Interviewer: What surface does this nanobody cover on its target, an EthD domain-containing protein from Nocardioides?

Designer: A mostly hydrophobic patch where helices lie beside strands. All structures and binding outcomes here are computed, and none has been checked by experiment.

Interviewer: The target sequence is: MFTVTFVLHEKSGSDRSEALQYWRTTHADVVRRVPGVAHYVQQHALGAPEGEPPFLGVASLSFADEAAFGVAAGSEEFAAAVADVANFADADRLPTAFTEDVVIVG

The starting nanobody is: QVQLQESGGGSVQAGGSLRLSCVASGSISDLFLMDWYRQAPGKQRELVAGILYDGGTYYGDFVKGRFTISRDNAKNTVYLQMDSLKPEDTAVYYCAAIPRYSSSPRFSYWGHGTQVTVSS

Modelled complex:
Amino acid sequence: MFTVTFVLHEKSGSDRSEALQYWRTTHADVVRRVPGVAHYVQQHALGAPEGEPPFLGVASLSFADEAAFGVAAGSEEFAAAVADVANFADADRLPTAFTEDVVIVG
Amino acid sequence: QVQLQESGGGSVQAGGSLRLSCVASGSISDLFLMDWYRQAPGKQRELVAGILYDGGTYYGDFVKGRFTISRDNAKNTVYLQMDSLKPEDTAVYYCAAIPRYSSSPRFSYWGHGTQVTVSS
């Protein structure tokens, strides 16, 4: 699996509950249109052991291999999904990493 | 911001070769990948080739070993060597790049394209 992982942060002045609702509904529908997505997982931050959660959540978008990712990355659907982030999260703080799943316990 | 400029396009007879270049400029420290895509009139944009930060390469199914992607990291340049060209390779070729690490609002950056025309 070739995975891109995003750390999403709250948009200044936005309501966290509304942002999470948009993410799980409207934004999820946008991502569903991206070609070749094998898995899409949203991890919503519900709290933190100390203080406020340091992020809004984490998204993981997985493809069968690098070529499948390349097809998706060149698509209008992928561009639309990335652009849509600004509607619910801080697009200026969107740390991104390319990750590989190492399954220890299934 | 990353700016990408393609060059090396042109007209060639079937069976010929061309080498495309894509130079990245602007404020980049590393690129995670650089890709070539192409789009012919009336067709969807399709992946041609890509190269990862670690040198790994991948190709669209139609390439069948005819094209080779490479890079020169010192110059932030990616090359596409296109051999055994066919009329169906006629298209505008675009390069794109994804930064390795960025907190900016843009996920990917695209060039303006370079025309490749292969005559029979």

Numbering runs sequentially along each chain, without an antibody scheme. What does L52K/F107R do to the binder?

Designer: L52 in CDR2 rests against target E66, and F107 in CDR3 sits among target V4, F6, F69, F78, V82 and T96. Computed binding goes down sharply, and no reliable pose emerges. Burying arginine in a hydrophobic pocket is probably costly, though L52K may contribute.

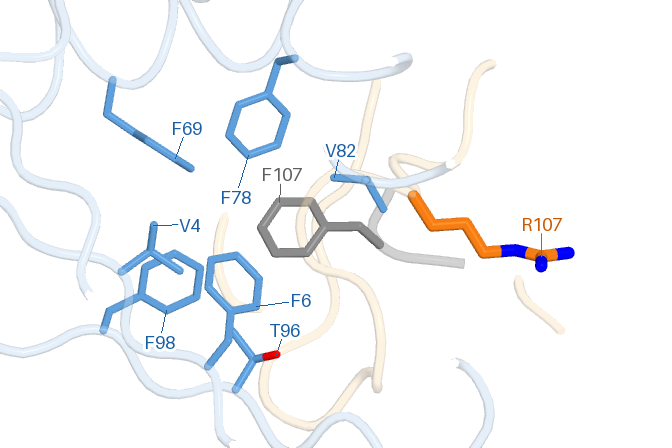
F107R is laid onto the earlier pose near target F6, F69 and F78, with the old side chain gray, the new one orange and target residues blue. Dashes in these pictures mark polar contacts in a single prediction; the text follows the consensus of the predictions, so the two can differ.

Interviewer: And L52V alone?

Designer: This shortens the side chain touching target E66. It is predicted to impair binding and leaves the pose uncertain. Valine may lack the necessary reach.

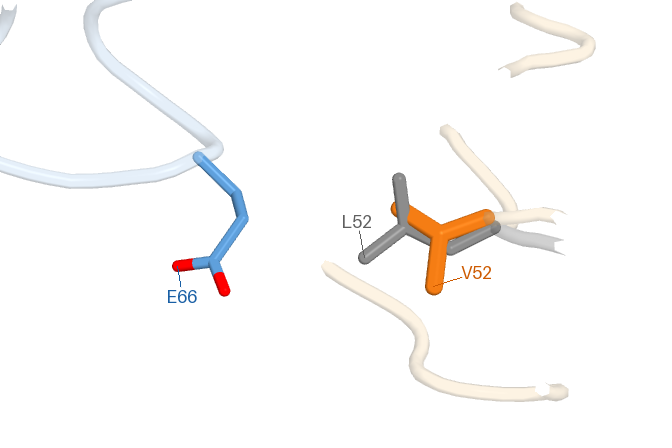
L52V is overlaid on the earlier pose beside target E66.

Interviewer: What about L33Y in CDR1?

Designer: L33 lies against target F69. Predicted binding is greatly reduced, with no dependable pose. A rigid ring with a polar tip may not fit the space leucine fills.

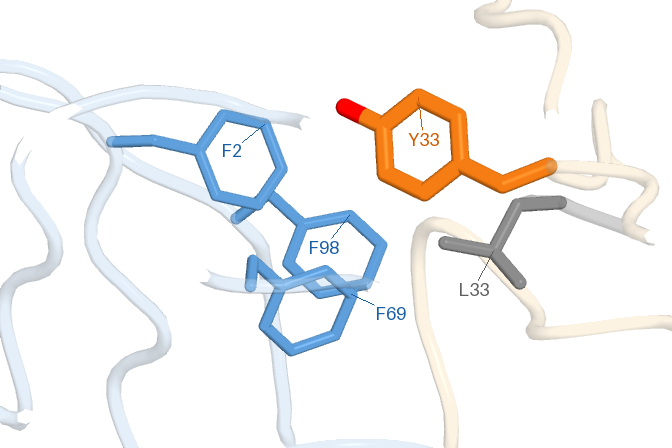
L33Y is shown with target F2, F69 and F98.

Interviewer: How does S103D/F107L fare?

Designer: S103 in CDR3 grazes target D92 and L94, while F107 fills the hydrophobic pocket. Computed binding goes down, and the binder's placement is unclear. Leucine may underfill the pocket, or the aspartate may repel target D92.

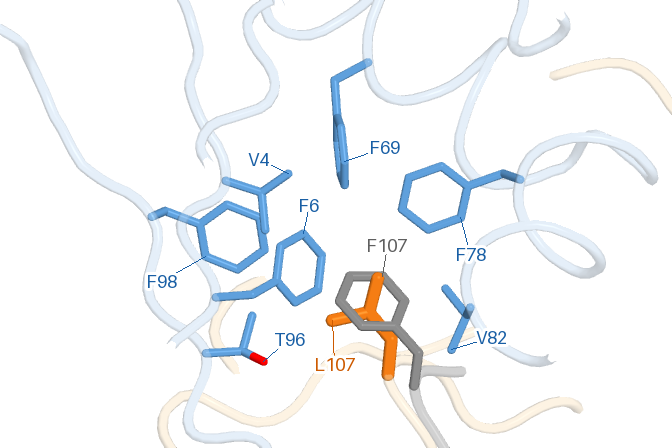
F107L appears among target V4, F6, F69 and F78.

Interviewer: What happens with P105Y?

Designer: P105 in CDR3 only brushes target A91 and D92. Predicted binding is essentially unchanged, so proline stays. Tyrosine reaches target V82, A83, A91 and L94, but the added contact brings no clear gain.

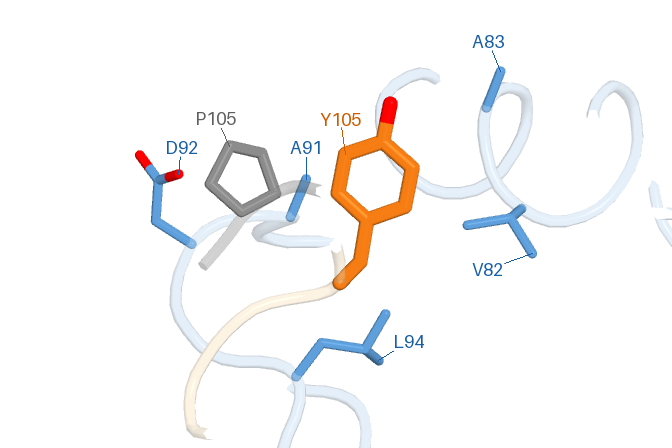
P105Y is shown with target V82, A83, A91 and L94.

Interviewer: And F32R?

Designer: F32 in CDR1 nestles against target F2 and F98. The mutation is predicted to impair binding, and no trustworthy pose results. Those aromatic partners probably prefer a nonpolar ring to a charge.

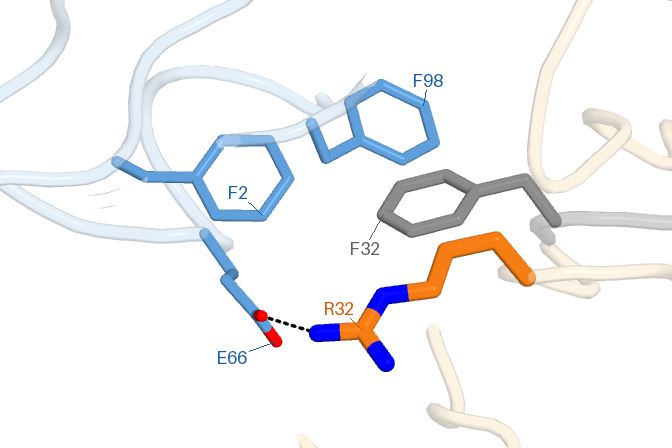
F32R appears beside target F2, E66 and F98.

Interviewer: What does F107W do?

Designer: It enlarges the ring in the pocket around target F69 and F78. Computed binding holds about level, and the mutation is not kept. Tryptophan contacts target F69, F78, V82 and F98 but no longer V4, F6 or T96, suggesting an even trade.

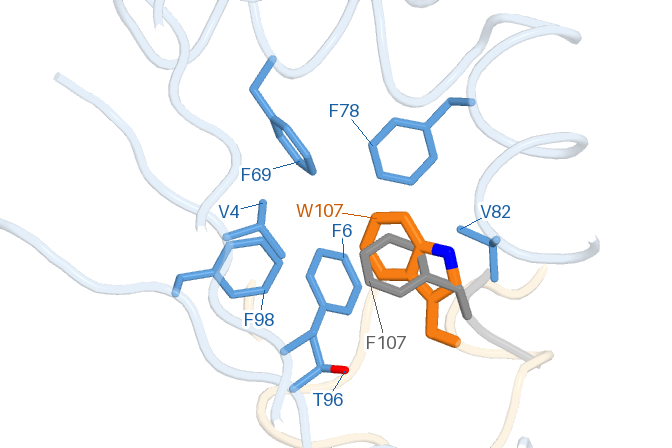
F107W is drawn among target F69, F78, V82 and F98.

Interviewer: What about G56N in CDR2?

Designer: G56 has no steady contact with the target. Predicted binding is improved, making this mutant the best design so far. Asparagine makes no lasting contact either, so the contacts don't explain the gain.

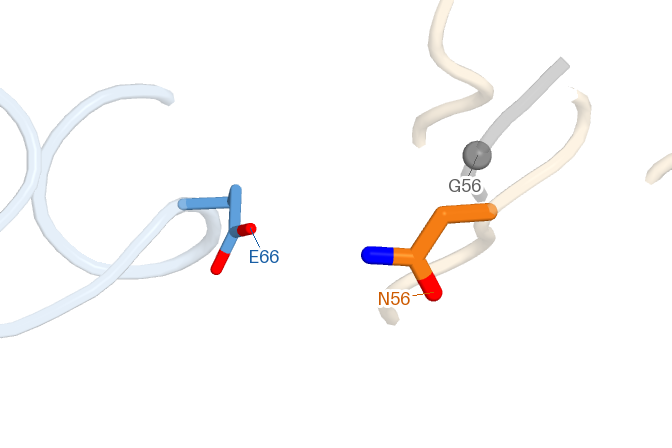
G56N is shown with target E66.

Interviewer: With N56 in place, what does L31F/I98F do?

Designer: L31 in CDR1 stays off the target, while binder I98 in CDR3 touches target F69 and F98. Computed binding goes up, and both mutations carry forward. Binder F98 keeps those partners and adds target A73, binder L33 gains target F2, and F31 makes no steady contact. Fuller packing may help, but neither mutation can be credited alone.

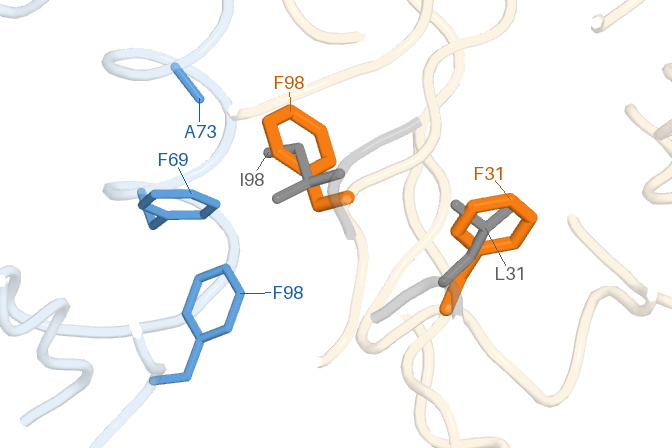
The L31F/I98F mutant is shown with target F69, A73 and F98.

Interviewer: And F32W/L52Y?

Designer: F32 meets target F2 and F98, and L52 meets target E66. The pair is predicted to impair binding severely against the best design so far. With no reliable pose, crowding by either larger side chain is only a guess.

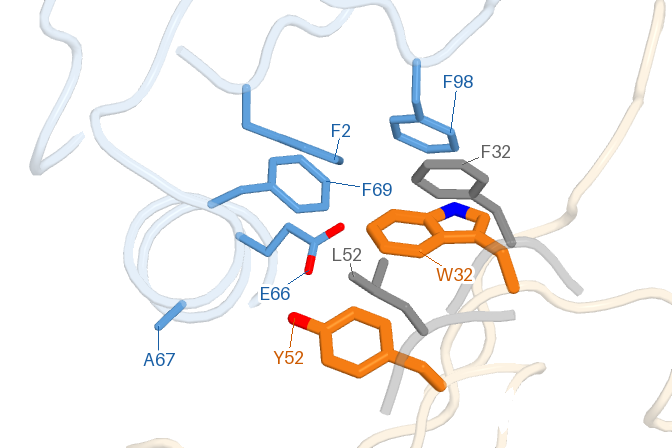
F32W/L52Y appears near target F2, E66 and F98.

Interviewer: How about P105V?

Designer: The proline skims target A91 and D92. Predicted binding is about the same, so valine is not adopted. It touches target V82, V85, A91 and L94, and backbone hydrogen bonds join it to target A91 and binder S103 to target L94. However, binder F107 loses target V4, F69 and F98 while gaining V82, which may offset the benefit.

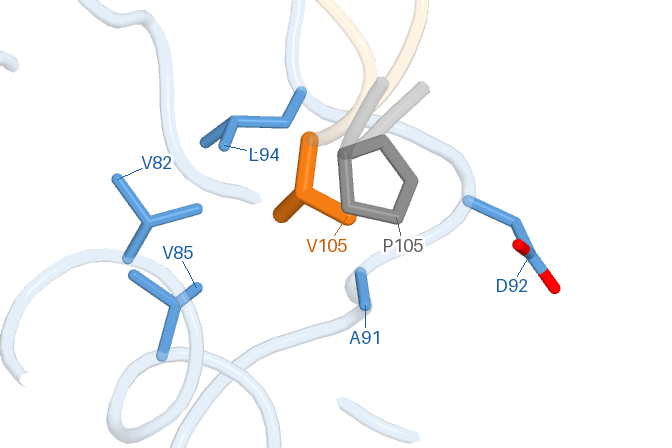
P105V is drawn with target V82, V85, A91 and L94.

Interviewer: What comes of Y58T/Y59F/Y101W?

Designer: In CDR2, Y58 covers target E66 and A67, and Y59 grazes A67. Y101 in CDR3 has no regular partner. Computed binding goes down steeply. T58 retains only target E66, and F59 and W101 make no steady contact. Binder L33 loses target F2, binder L47 loses target V71, and binder D35 comes close to target E66. Lost packing and repulsion between those acids are plausible causes.

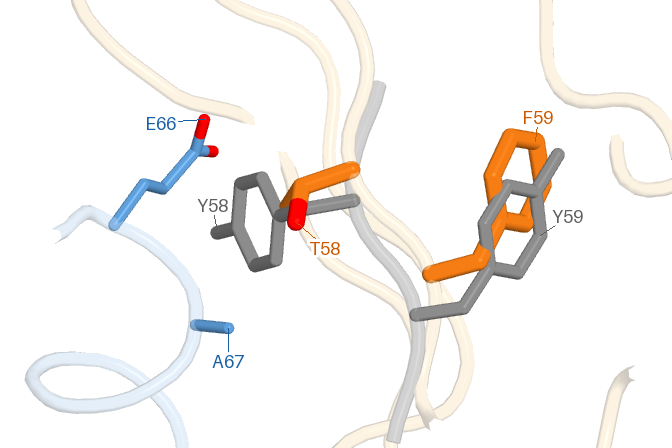
Y58T and Y59F are shown beside target E66 and A67.

Interviewer: And F32D/F107I?

Designer: F32 leans on target F2 and F98, and in the best design so far F107 touches target V4, F69, F78, T96 and F98. Predicted binding is greatly reduced. D32 keeps only target F98, I107 reaches just target F6 and F78, and binder F98 loses target F69. Removing both rings while placing a charge against hydrophobic surface probably accounts for it.

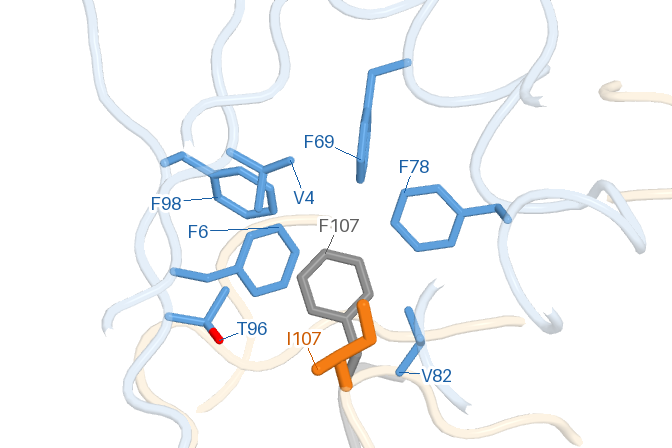
F107I appears among target V4, F6, F69 and F78.

Interviewer: What about L33V/F107I?

Designer: L33 now contacts target F2 and F69, and F107 occupies its pocket. This mutant is predicted to impair binding. V33 merely brushes target F2, which binder L52 picks up, and I107 touches target F6, F78, V82 and T96. Both mutated positions lose target F69, a likely cost of smaller side chains.

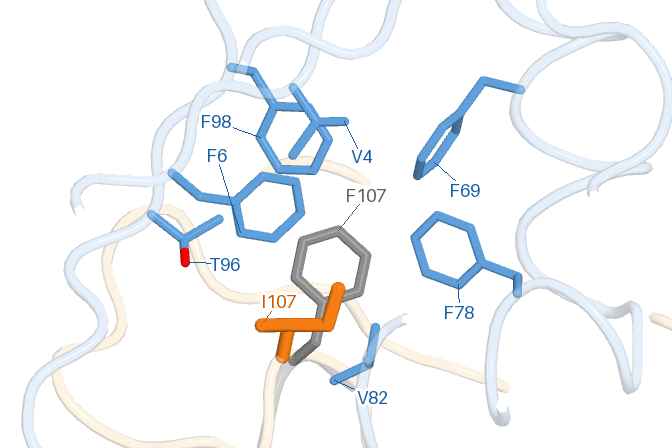
F107I is drawn with target F6, F69, F78, V82 and T96.

Interviewer: How does M34V/F98I/S108H fare?

Designer: M34 in CDR1 and S108 in CDR3 lack steady target contacts, while binder F98, reverting here to isoleucine, touches target F69, A73 and F98. Computed binding goes up, and this becomes the best design so far. I98 holds target F69 and F98, H108 grazes target A73, and V34 stays off the target. Binder P105 gains target L94 and binder F107 gains target V82, though binder L33 loses target F2. CDR3 may sit better, but no single mutation is isolated.

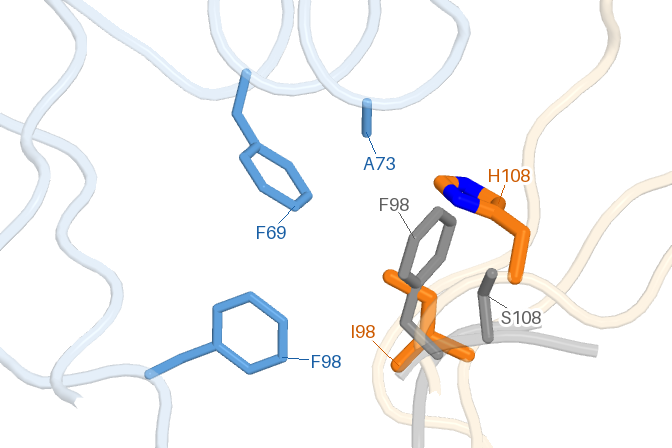
F98I and S108H are shown with target F69, A73 and F98.

Interviewer: What does F32L do on that background?

Designer: F32 still spans target F2 and F98. Predicted binding is sharply reduced. Leucine keeps only target F98, and binder F107 loses target F69, although binder H108 settles against target A73. Hydrophobicity alone seems insufficient without the ring's shape and reach.

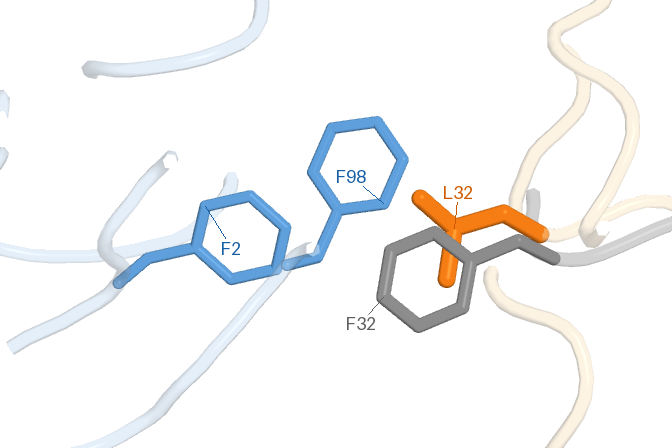
F32L appears beside target F2 and F98.

Interviewer: And N56G/R106T/H108N?

Designer: N56 and CDR3's R106 have no stable target partner, and H108 lightly touches target A73. Computed binding goes down. The pose shifts, with T106 meeting target F78 and V82, while G56 and N108 make no steady contact. Binder Y37 and S103 gain hydrogen bonds, but P105 trades target L94 for V4, and F107 loses target V4 and F6. Poorer seating of F107 may matter, as may undoing the earlier gain from G56N.

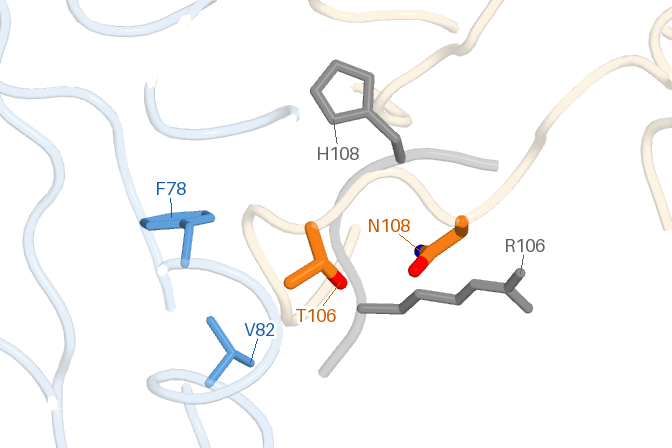
R106T and H108N are shown with target F78 and V82, the old binder laid onto the new pose.

Interviewer: Which design is best overall?

Designer: The one carrying L31F/M34V/G56N/S108H, with isoleucine restored at binder position 98. Its predicted binding is greatly improved over the start, and its modelled interface is moderately confident.

Its sequence is: QVQLQESGGGSVQAGGSLRLSCVASGSISDFFLVDWYRQAPGKQRELVAGILYDGNTYYGDFVKGRFTISRDNAKNTVYLQMDSLKPEDTAVYYCAAIPRYSSSPRFHYWGHGTQVTVSS

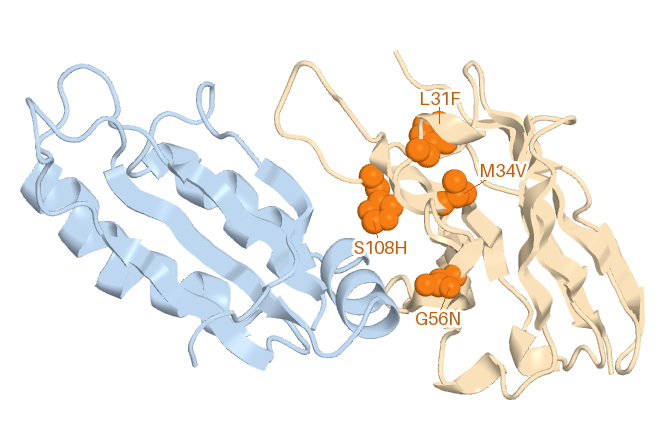
The whole final complex is shown with the target pale blue, the binder pale orange and side chains that differ from the start as orange spheres.

Interviewer: So what does this target want from a binder?

Designer: The predictions favor a hydrophobic face with aromatic anchors. Binder position 107 suits phenylalanine in the pocket around target F69, F78 and V82, with tryptophan tolerated. Position 32 suits phenylalanine against target F2 and F98. Leucine at binder 33 and isoleucine or phenylalanine at binder 98 cover target F69. Along the helix, binder L52 and Y58 rest on target E66, while framework Y37 and L47 lie over target G70, with Y37 hydrogen bonding to its backbone.

The predictions disfavor charge or a smaller side chain at binder 32, tyrosine at 33 and valine at 52. Every mutant lacking an aromatic ring at 107 also fares worse, though each carries another mutation. Extra contact at 105 brings no clear benefit. What they favor is preserving the anchors and varying the positions around them, since the retained mutations touch the target lightly or not at all.